Biochemist: One loop glutamate stands out on this target, a DUF4468 domain-containing protein from Ignavibacteria, because it meets both a tyrosine and a tryptophan of the nanobody's framework.

The target sequence is: MKTFFSLFFFATLAFAQSENWIPVYSDEDKSAYINVTGLNAYQEGDIFVWIQEEYSNALQMEEIDEKIYKVKSYYMISKELKRYSLLDVIYYDEDSNVVKSYSYEHKYDKPEFKYSSPILKNTDMEKILAKCLEVIGNTKP

The starting nanobody is: QVQLVESGGGLVQAGGSLRLSCAASGFTSIILQMAWYRQAPGKEREWVAAILGDGSYTKYADSVKGRFTISRDNAKNTVYLQMNSLKPEDTAVYYCYVFSGRRYWGQGTQVTVSA

In silico complex, binder last:
């Protein structure tokens, strides 16, 4: 029902104007960054964070004629449950033009559907959560 | 050591059903896309279905819409293809595809639909 919500596209542009990206990790296939602007006001509950991934090899999708070299993704993360859900994604071409975006449904009222994916050991999402916690707890050793 | 292991192929009569599975292991990166492709003898490989993000977005080739359903189990990094109302034209080797920083392909599983 809310998959056509173009307001997320506009919010994405506003968020890009206040970018503060720090690296999380990189390898020969990609580099990953988190935007710390939204983390500065964190108090409690779920962590909401934009992730940017830049690829060495193009993503090519059947619906998108353009080659995709960068993806920004908006995640909701439960640090207590070690789970997450993807909320929004934006695909970019080689010149950083937006070529496609999607907003995903979330069922906040039912805990068993709120977080679609576990954060598994030795994964990029585990590294992303750790970096988010480091930023949030910057005053704690 | 990334692995994609397809299963669930076989011989079935027209009108029957099969469920294919592809278990993706060894991936440490976020899997942005999982898909199924197929290749009939003497033909080029063609896309069948795709599932994006955490599974909320699905897309199908026109030839399979209404008959096939793609789904994924994110805890297991496994993608499924439920194939109903199978036709002889669906006979092919079915390949699992994953995008996670680069493109990965499975070895394929044979589906044969007899008249």
């Amino acid at each position: 029902m809310k998959t056509f919500f173009s307001l997320f596209f506009f919010a994405t542009l506003a968020f890009a104007q206040s970018e503060n990206w720090i690296p999380v990790y990189s390898d020969e296939d990609k580099s990953a960054y988190i935007n710390v602007t939204g983390l500065n006001a964190y108090q409690e509950g779920d962590i909401f964070v934009w992730i940017q991934e830049e690829y060495s090899n193009a993503l090519q999708m059947e619906e998108i004629d353009e080659k995709i070299y960068k993806v920004k993704s908006y995640y909701m993360i439960s640090k207590e449950l070690k789970r997450y859900s993807l909320l929004d994604v934006i695909y970019y071409d080689e010149d950083s033009n937006v070529v496609k975006s999607y907003s995903y449904e979330h069922k906040y009222d039912k805990p068993e559907f709120k977080y679609s994916s576990p954060i598994l050991k030795n994964t990029d999402m585990e590294k992303i959560l750790a970096k988010c916690l480091e930023v949030i707890g910057n005053t704690k050793p | 050591q990334v692995q994609l292991v397809e299963s669930g192929g076989g011989l079935v009569q027209a009108g029957g059903s099969l469920r294919l599975s592809c278990a993706a292991s060894g991936f440490t990166s976020i899997i942005l896309q999982m898909a199924w492709y197929r290749q009939a003898p003497g033909k080029e490989r063609e896309w069948v279905a795709a599932i994006l993000g955490d599974g909320s977005y699905t897309k199908y080739a026109d030839s399979v819409k209404g008959r096939f359903t793609i789904s994924r189990d994110n805890a297991k990094n496994t993608v499924y293809l439920q194939m109903n109302s199978l036709k002889p034209e669906d006979t092919a080797v079915y390949y699992c595809y994953v995008f996670s920083g680069r493109r990965y392909w499975g070895q394929g599983t044979q589906v044969t639909v007899s008249a």

Structural biologist: That is the target's Glu62, which hydrogen-bonds to binder Tyr37 and rests against binder Trp47. Numbering runs sequentially along each chain, without an antibody scheme. Every structure and change in binding here is predicted rather than measured.

Biochemist: I'm worried that tyrosine in place of the binder's Ser29 might wreck binding. Should I be?

Structural biologist: Yes, binding is predicted to worsen greatly. This CDR1 serine hydrogen-bonds to target Lys30 and Asp124. The tyrosine variant cannot be placed reliably, so crowding by the ring is only a guess. Serine stays.

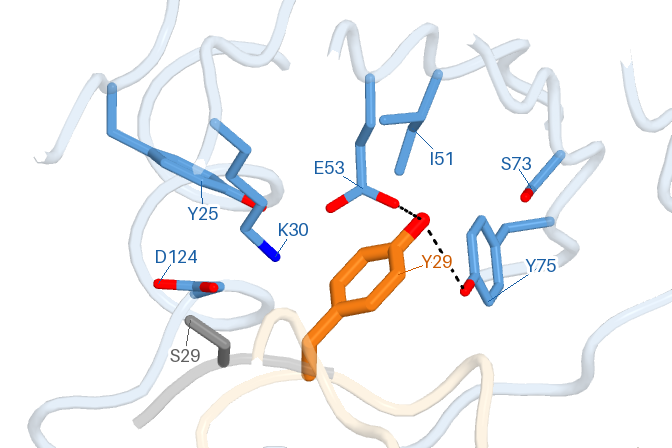
Tyrosine (orange) in place of Ser29 (gray), with target residues in blue, including Lys30 and Asp124. Each close-up shows one of several predicted models, with close polar atoms joined by dashes; the text goes by what most predictions agree on, which may be fewer bonds.

Biochemist: Could valine in place of Phe99 give the binder a tighter hold?

Structural biologist: Yes, a much tighter predicted hold. In CDR3, phenylalanine lies against target Tyr55 and Leu59, while valine meets Leu59 and Met61. The smaller hydrophobic side chain may fit that loop more comfortably. This becomes the working design.

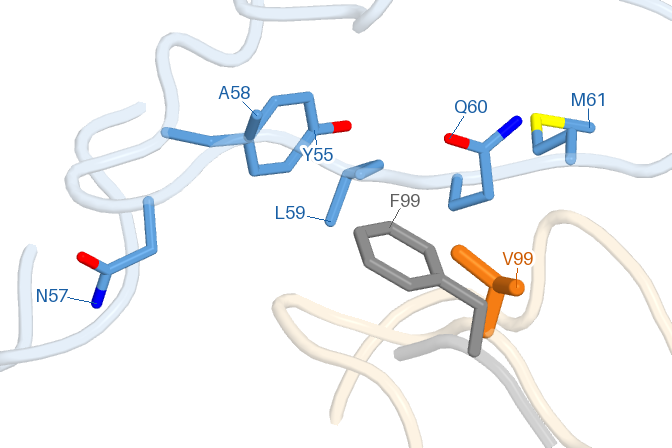
Valine in place of Phe99, near target Tyr55, Leu59 and Met61.

Biochemist: Before I order glycine in place of Arg102, does it hurt binding?

Structural biologist: Yes, predicted binding suffers badly. This CDR3 arginine forms salt bridges with target Glu28 and Asp29, whereas glycine only grazes Leu59. Losing the charge pairing is the likely cost, and arginine stays.

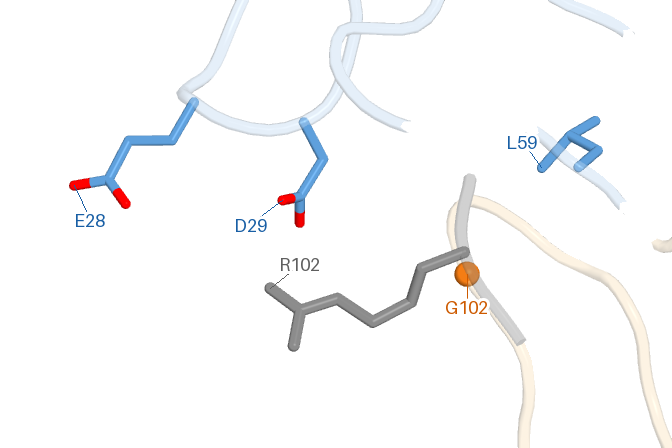
Glycine in place of Arg102, near target Glu28, Asp29 and Leu59.

Biochemist: Would leucine in place of Tyr57 hurt how the binder sticks?

Structural biologist: No, no real effect is expected. Leucine keeps this CDR2 position against target Tyr102 but loses tyrosine's packing and hydrogen bond with Glu63, which suggests those are dispensable. The working design keeps tyrosine.

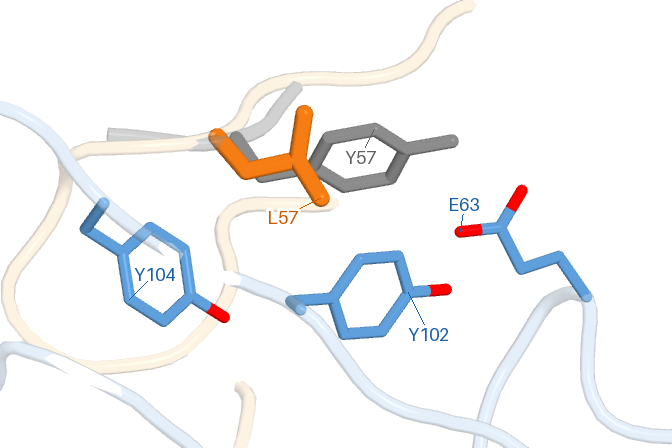
Leucine in place of Tyr57, near target Glu63, Tyr102 and Tyr104.

Biochemist: Should I worry about proline in place of Gln33?

Structural biologist: Yes, binding is predicted to worsen sharply. The CDR1 glutamine rests on target Met61, and the variant has no trustworthy pose to compare. Proline may distort the backbone here, and it is dropped.

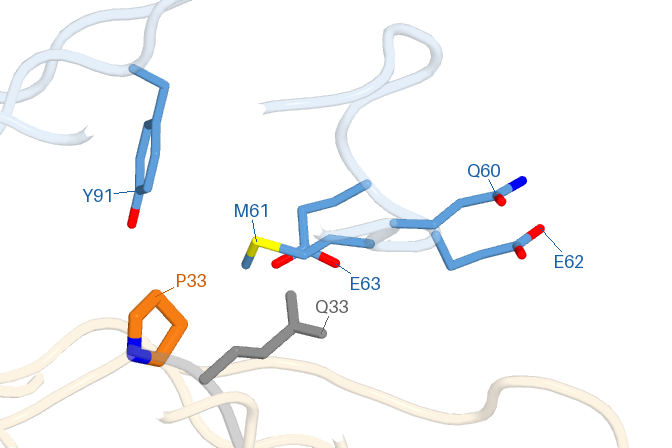
Proline in place of Gln33, near target Met61 and Glu62.

Biochemist: Could leucine in place of Thr28 tighten the hold?

Structural biologist: No, the modelled hold is looser. At this CDR1 position, both residues make a backbone-to-backbone hydrogen bond with target Asp124, but only threonine sits against Asn122. Its small polar side chain probably suits that neighbour better, and it stays.

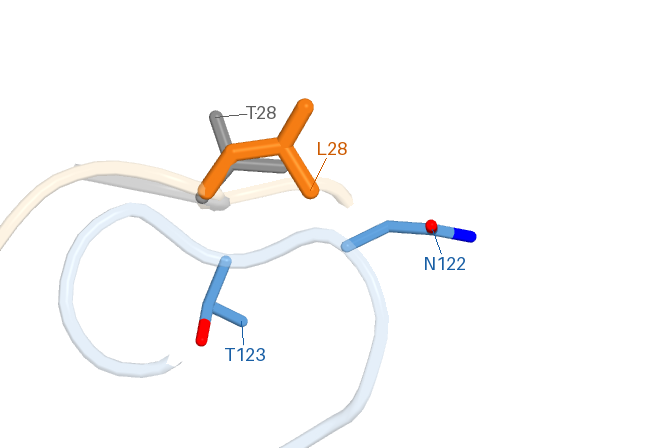
Leucine in place of Thr28, near target Asn122 and Thr123.

Biochemist: Before proline in place of Gly101 goes on the order sheet, does it hurt binding?

Structural biologist: No, it is predicted to help. Glycine only brushes the target, while proline's ring settles against target Lys30 and Tyr55 and may also stiffen CDR3. Binder Leu32 gains contact with target Tyr55 and Leu59, and binder Arg103 gains a hydrogen bond to target Gln60. Some packing is lost, including binder Val99 against target Leu59. Proline joins the working design.

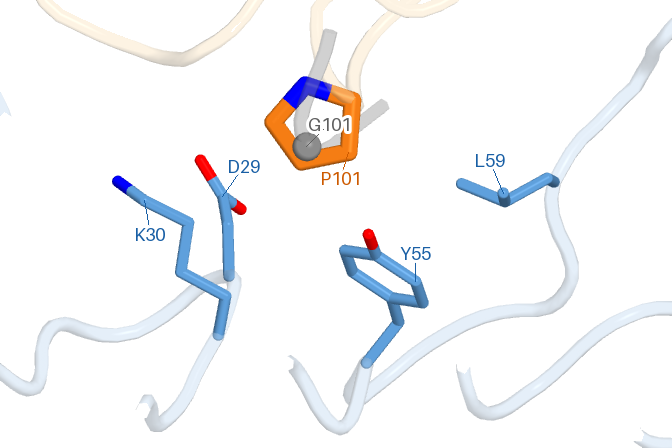
Proline in place of Gly101, near target Lys30 and Tyr55.

Biochemist: Would leucine in place of Asp54 hurt binding?

Structural biologist: No, the prediction is that it helps. This CDR2 aspartate hydrogen-bonds to target Ser116 and the Leu86 backbone. Leucine instead lies across target Tyr84, Ser85, Leu86 and Ser117. That broader packing apparently outweighs the lost hydrogen bonds, including one from binder Asn74 to target Ser117. The substitution is carried forward.

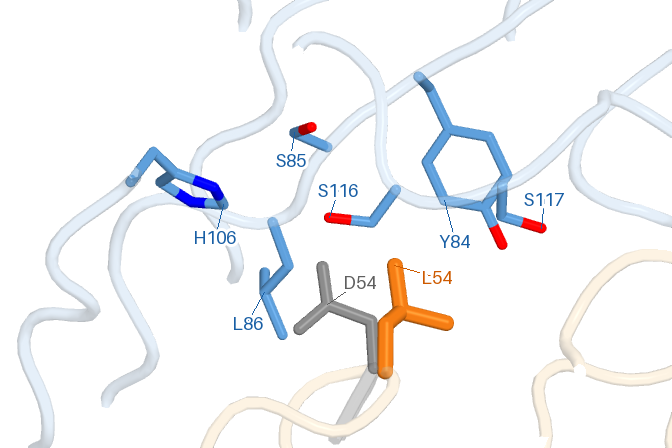
Leucine in place of Asp54, near target Tyr84, Ser85, Leu86 and Ser117.

Biochemist: Might phenylalanine in place of Arg102 wreck binding?

Structural biologist: Yes, predicted binding is far worse. The ring touches target Asp29 and Leu59 but cannot replace the salt bridges to Glu28 and Asp29. Together with the glycine step, this suggests that bulk cannot stand in for positive charge. Arginine remains.

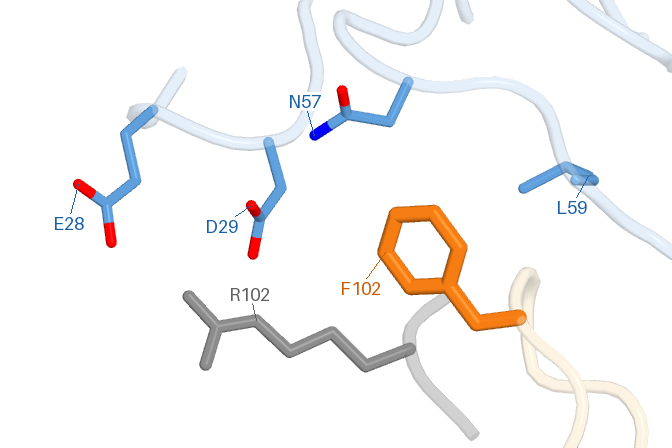
Phenylalanine in place of Arg102, near target Glu28, Asp29 and Leu59.

Biochemist: Could leucine in place of Arg103 give a tighter hold?

Structural biologist: No, the computed hold stays similar. This CDR3 arginine touches and hydrogen-bonds to target Gln60. With leucine the binder shifts, and packing against target Gln60 and Met61 perhaps offsets the lost bond. The working design is unchanged.

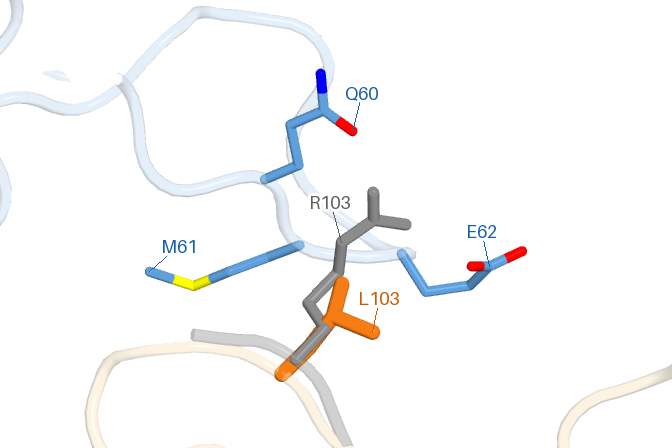
Leucine in place of Arg103, near target Gln60 and Met61, with the old binder laid onto the new pose.

Biochemist: Before I order phenylalanine in place of Leu32, does it hurt?

Structural biologist: Yes, predicted binding suffers. The CDR1 leucine contacts target Tyr55 and Leu59, whereas phenylalanine reaches Ser73, Leu86 and Val89. Binder Leu54, Tyr57 and Pro101 each lose some packing, so accommodating the ring may unsettle the wider interface. Leucine stays.

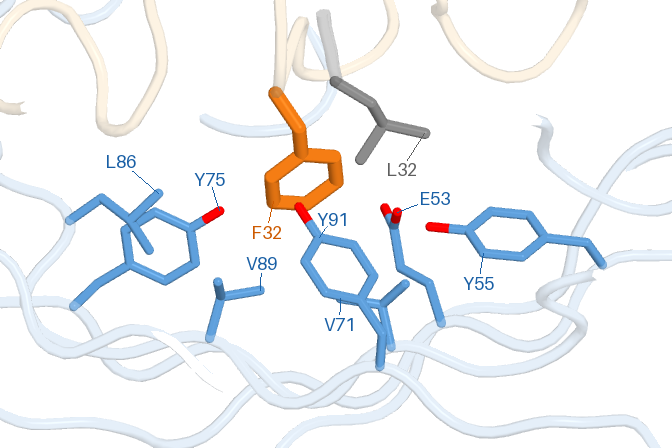
Phenylalanine in place of Leu32, near target Tyr55, Leu86 and Val89.

Biochemist: Would proline in place of Leu52 hurt how it sticks?

Structural biologist: Yes, it is predicted to hurt a great deal. This CDR2 leucine only skims the target, and proline actually packs against target Glu63, so the local contacts don't explain it. A backbone disturbance is possible, since binder Gln33 loses its hydrogen bond to target Glu62 and binder Leu54 leaves target Ser117. Leucine is retained.

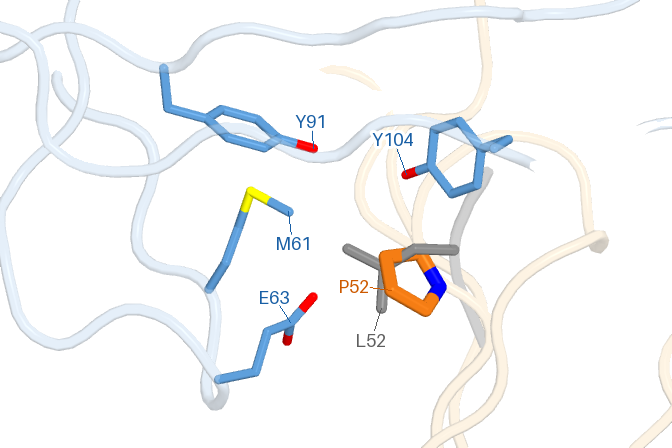
Proline in place of Leu52, near target Met61, Glu63, Tyr91 and Tyr104.

Biochemist: Should glutamate in place of Gln33 worry me?

Structural biologist: Yes, binding is predicted to worsen. Glutamate keeps glutamine's contact with target Met61 and its hydrogen bond to the Glu62 backbone, and adds packing against Glu62. The likely trouble is negative charge beside target Glu62 and Glu63. Glutamine stays.

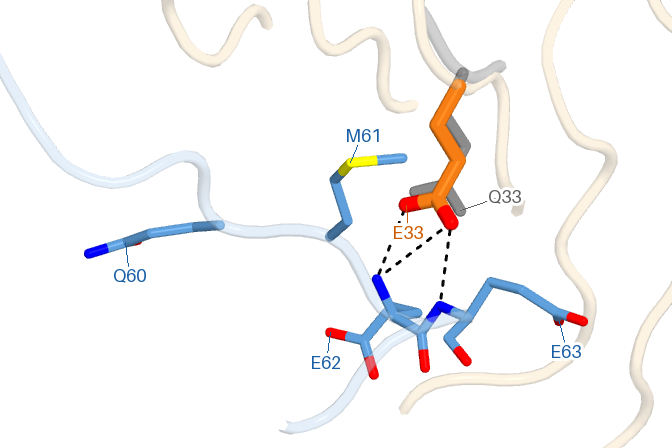
Glutamate in place of Gln33, near target Met61, Glu62 and Glu63.

Biochemist: Could proline in place of Ser29 tighten the hold?

Structural biologist: No, the predicted hold is far looser. Serine hydrogen-bonds to target Lys30 in the working design, and the proline variant finds no dependable pose. Taken with the tyrosine step, this suggests a need for something small, polar and unconstrained, so serine remains.

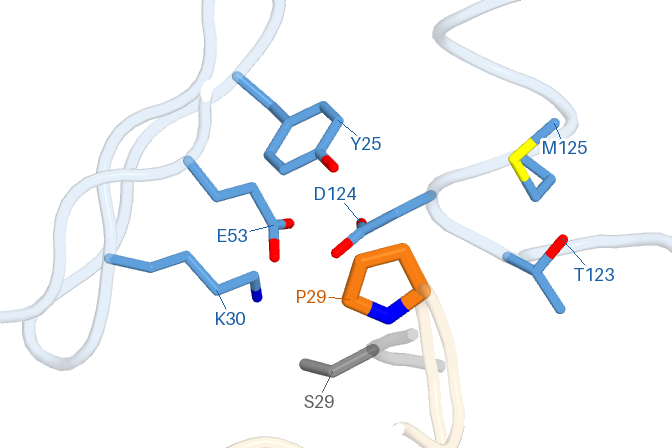
Proline in place of Ser29, near target Lys30 and Asp124, with the variant laid onto the earlier design's pose.

Biochemist: Before I order glycine in place of Arg103, does it hurt binding?

Structural biologist: Yes, predicted binding suffers greatly. Glycine loses the hydrogen bond to target Gln60 and hardly reaches that residue. Leucine manages without the bond, so the cost may come from losing the packing too, or from a floppier CDR3. Glycine is set aside.

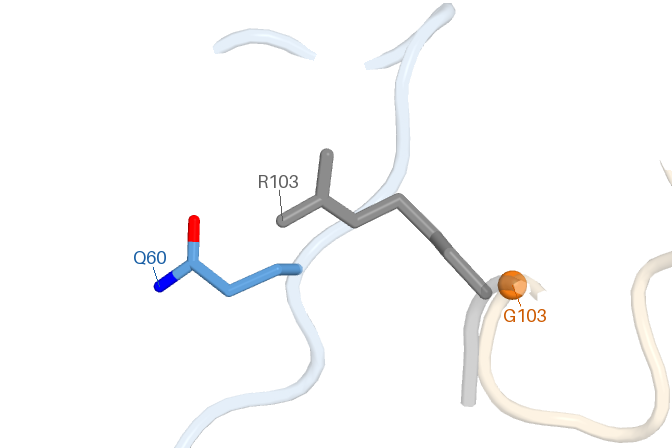
Glycine in place of Arg103, near target Gln60, with the old binder laid onto the new pose.

Biochemist: Would serine in place of Arg103 hurt?

Structural biologist: No, the prediction shows no real effect. The binder shifts, and serine hydrogen-bonds to the backbone of target Gln60. Some contact with Gln60 therefore seems to matter more than charge or size. The working design keeps arginine.

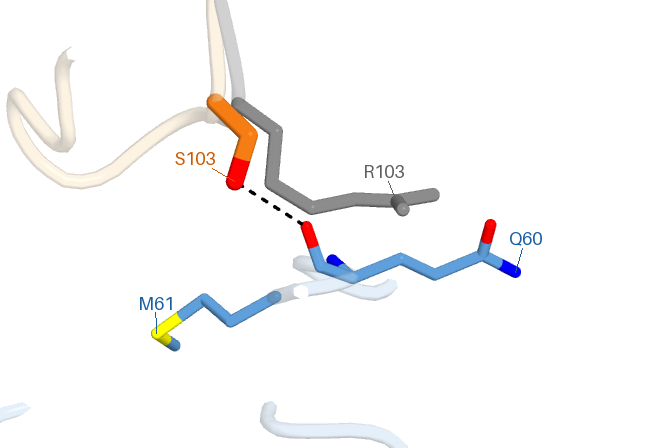
Serine in place of Arg103, near target Gln60 and Met61, with the old binder laid onto the new pose.

Biochemist: Which design comes out best overall?

Structural biologist: The one with valine in place of Phe99, proline in place of Gly101 and leucine in place of Asp54. It is predicted to bind far better than the start, with a confidently modelled interface.

Its sequence is: QVQLVESGGGLVQAGGSLRLSCAASGFTSIILQMAWYRQAPGKEREWVAAILGLGSYTKYADSVKGRFTISRDNAKNTVYLQMNSLKPEDTAVYYCYVVSPRRYWGQGTQVTVSA

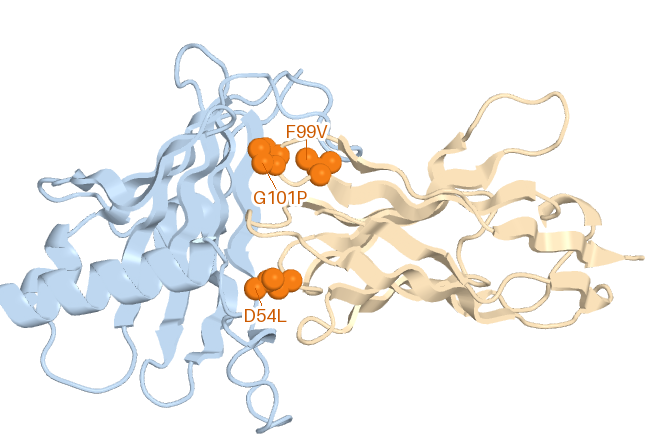
The final complex, with the target pale blue, the binder pale orange and the changed side chains as orange spheres.

Biochemist: So what does this target want from a binder?

Structural biologist: The predictions favor hydrophobic side chains of modest size: binder Leu54 against the target strand around Leu86, and binder Leu32 and Pro101 against target Tyr55. They also prefer valine to phenylalanine at 99, although valine is not a main contact in the final complex.

On the polar side, they favor a positive Arg102 facing target Glu28 and Asp29, a small Ser29 by target Lys30, Thr28 by target Asp124, and an uncharged Gln33 beside target Glu62. Binder Tyr37, Trp47 and Lys59 engage target Glu62 and Glu63, though no step tests them. Binder position 57 tolerates leucine, and 103 accepts arginine, leucine or serine, each reaching target Gln60.

In the binder, the predictions argue against aromatic rings at 29, 32 and 102, proline at 29, 33 and 52, glycine at 102 and 103, leucine at 28, and negative charge at 33.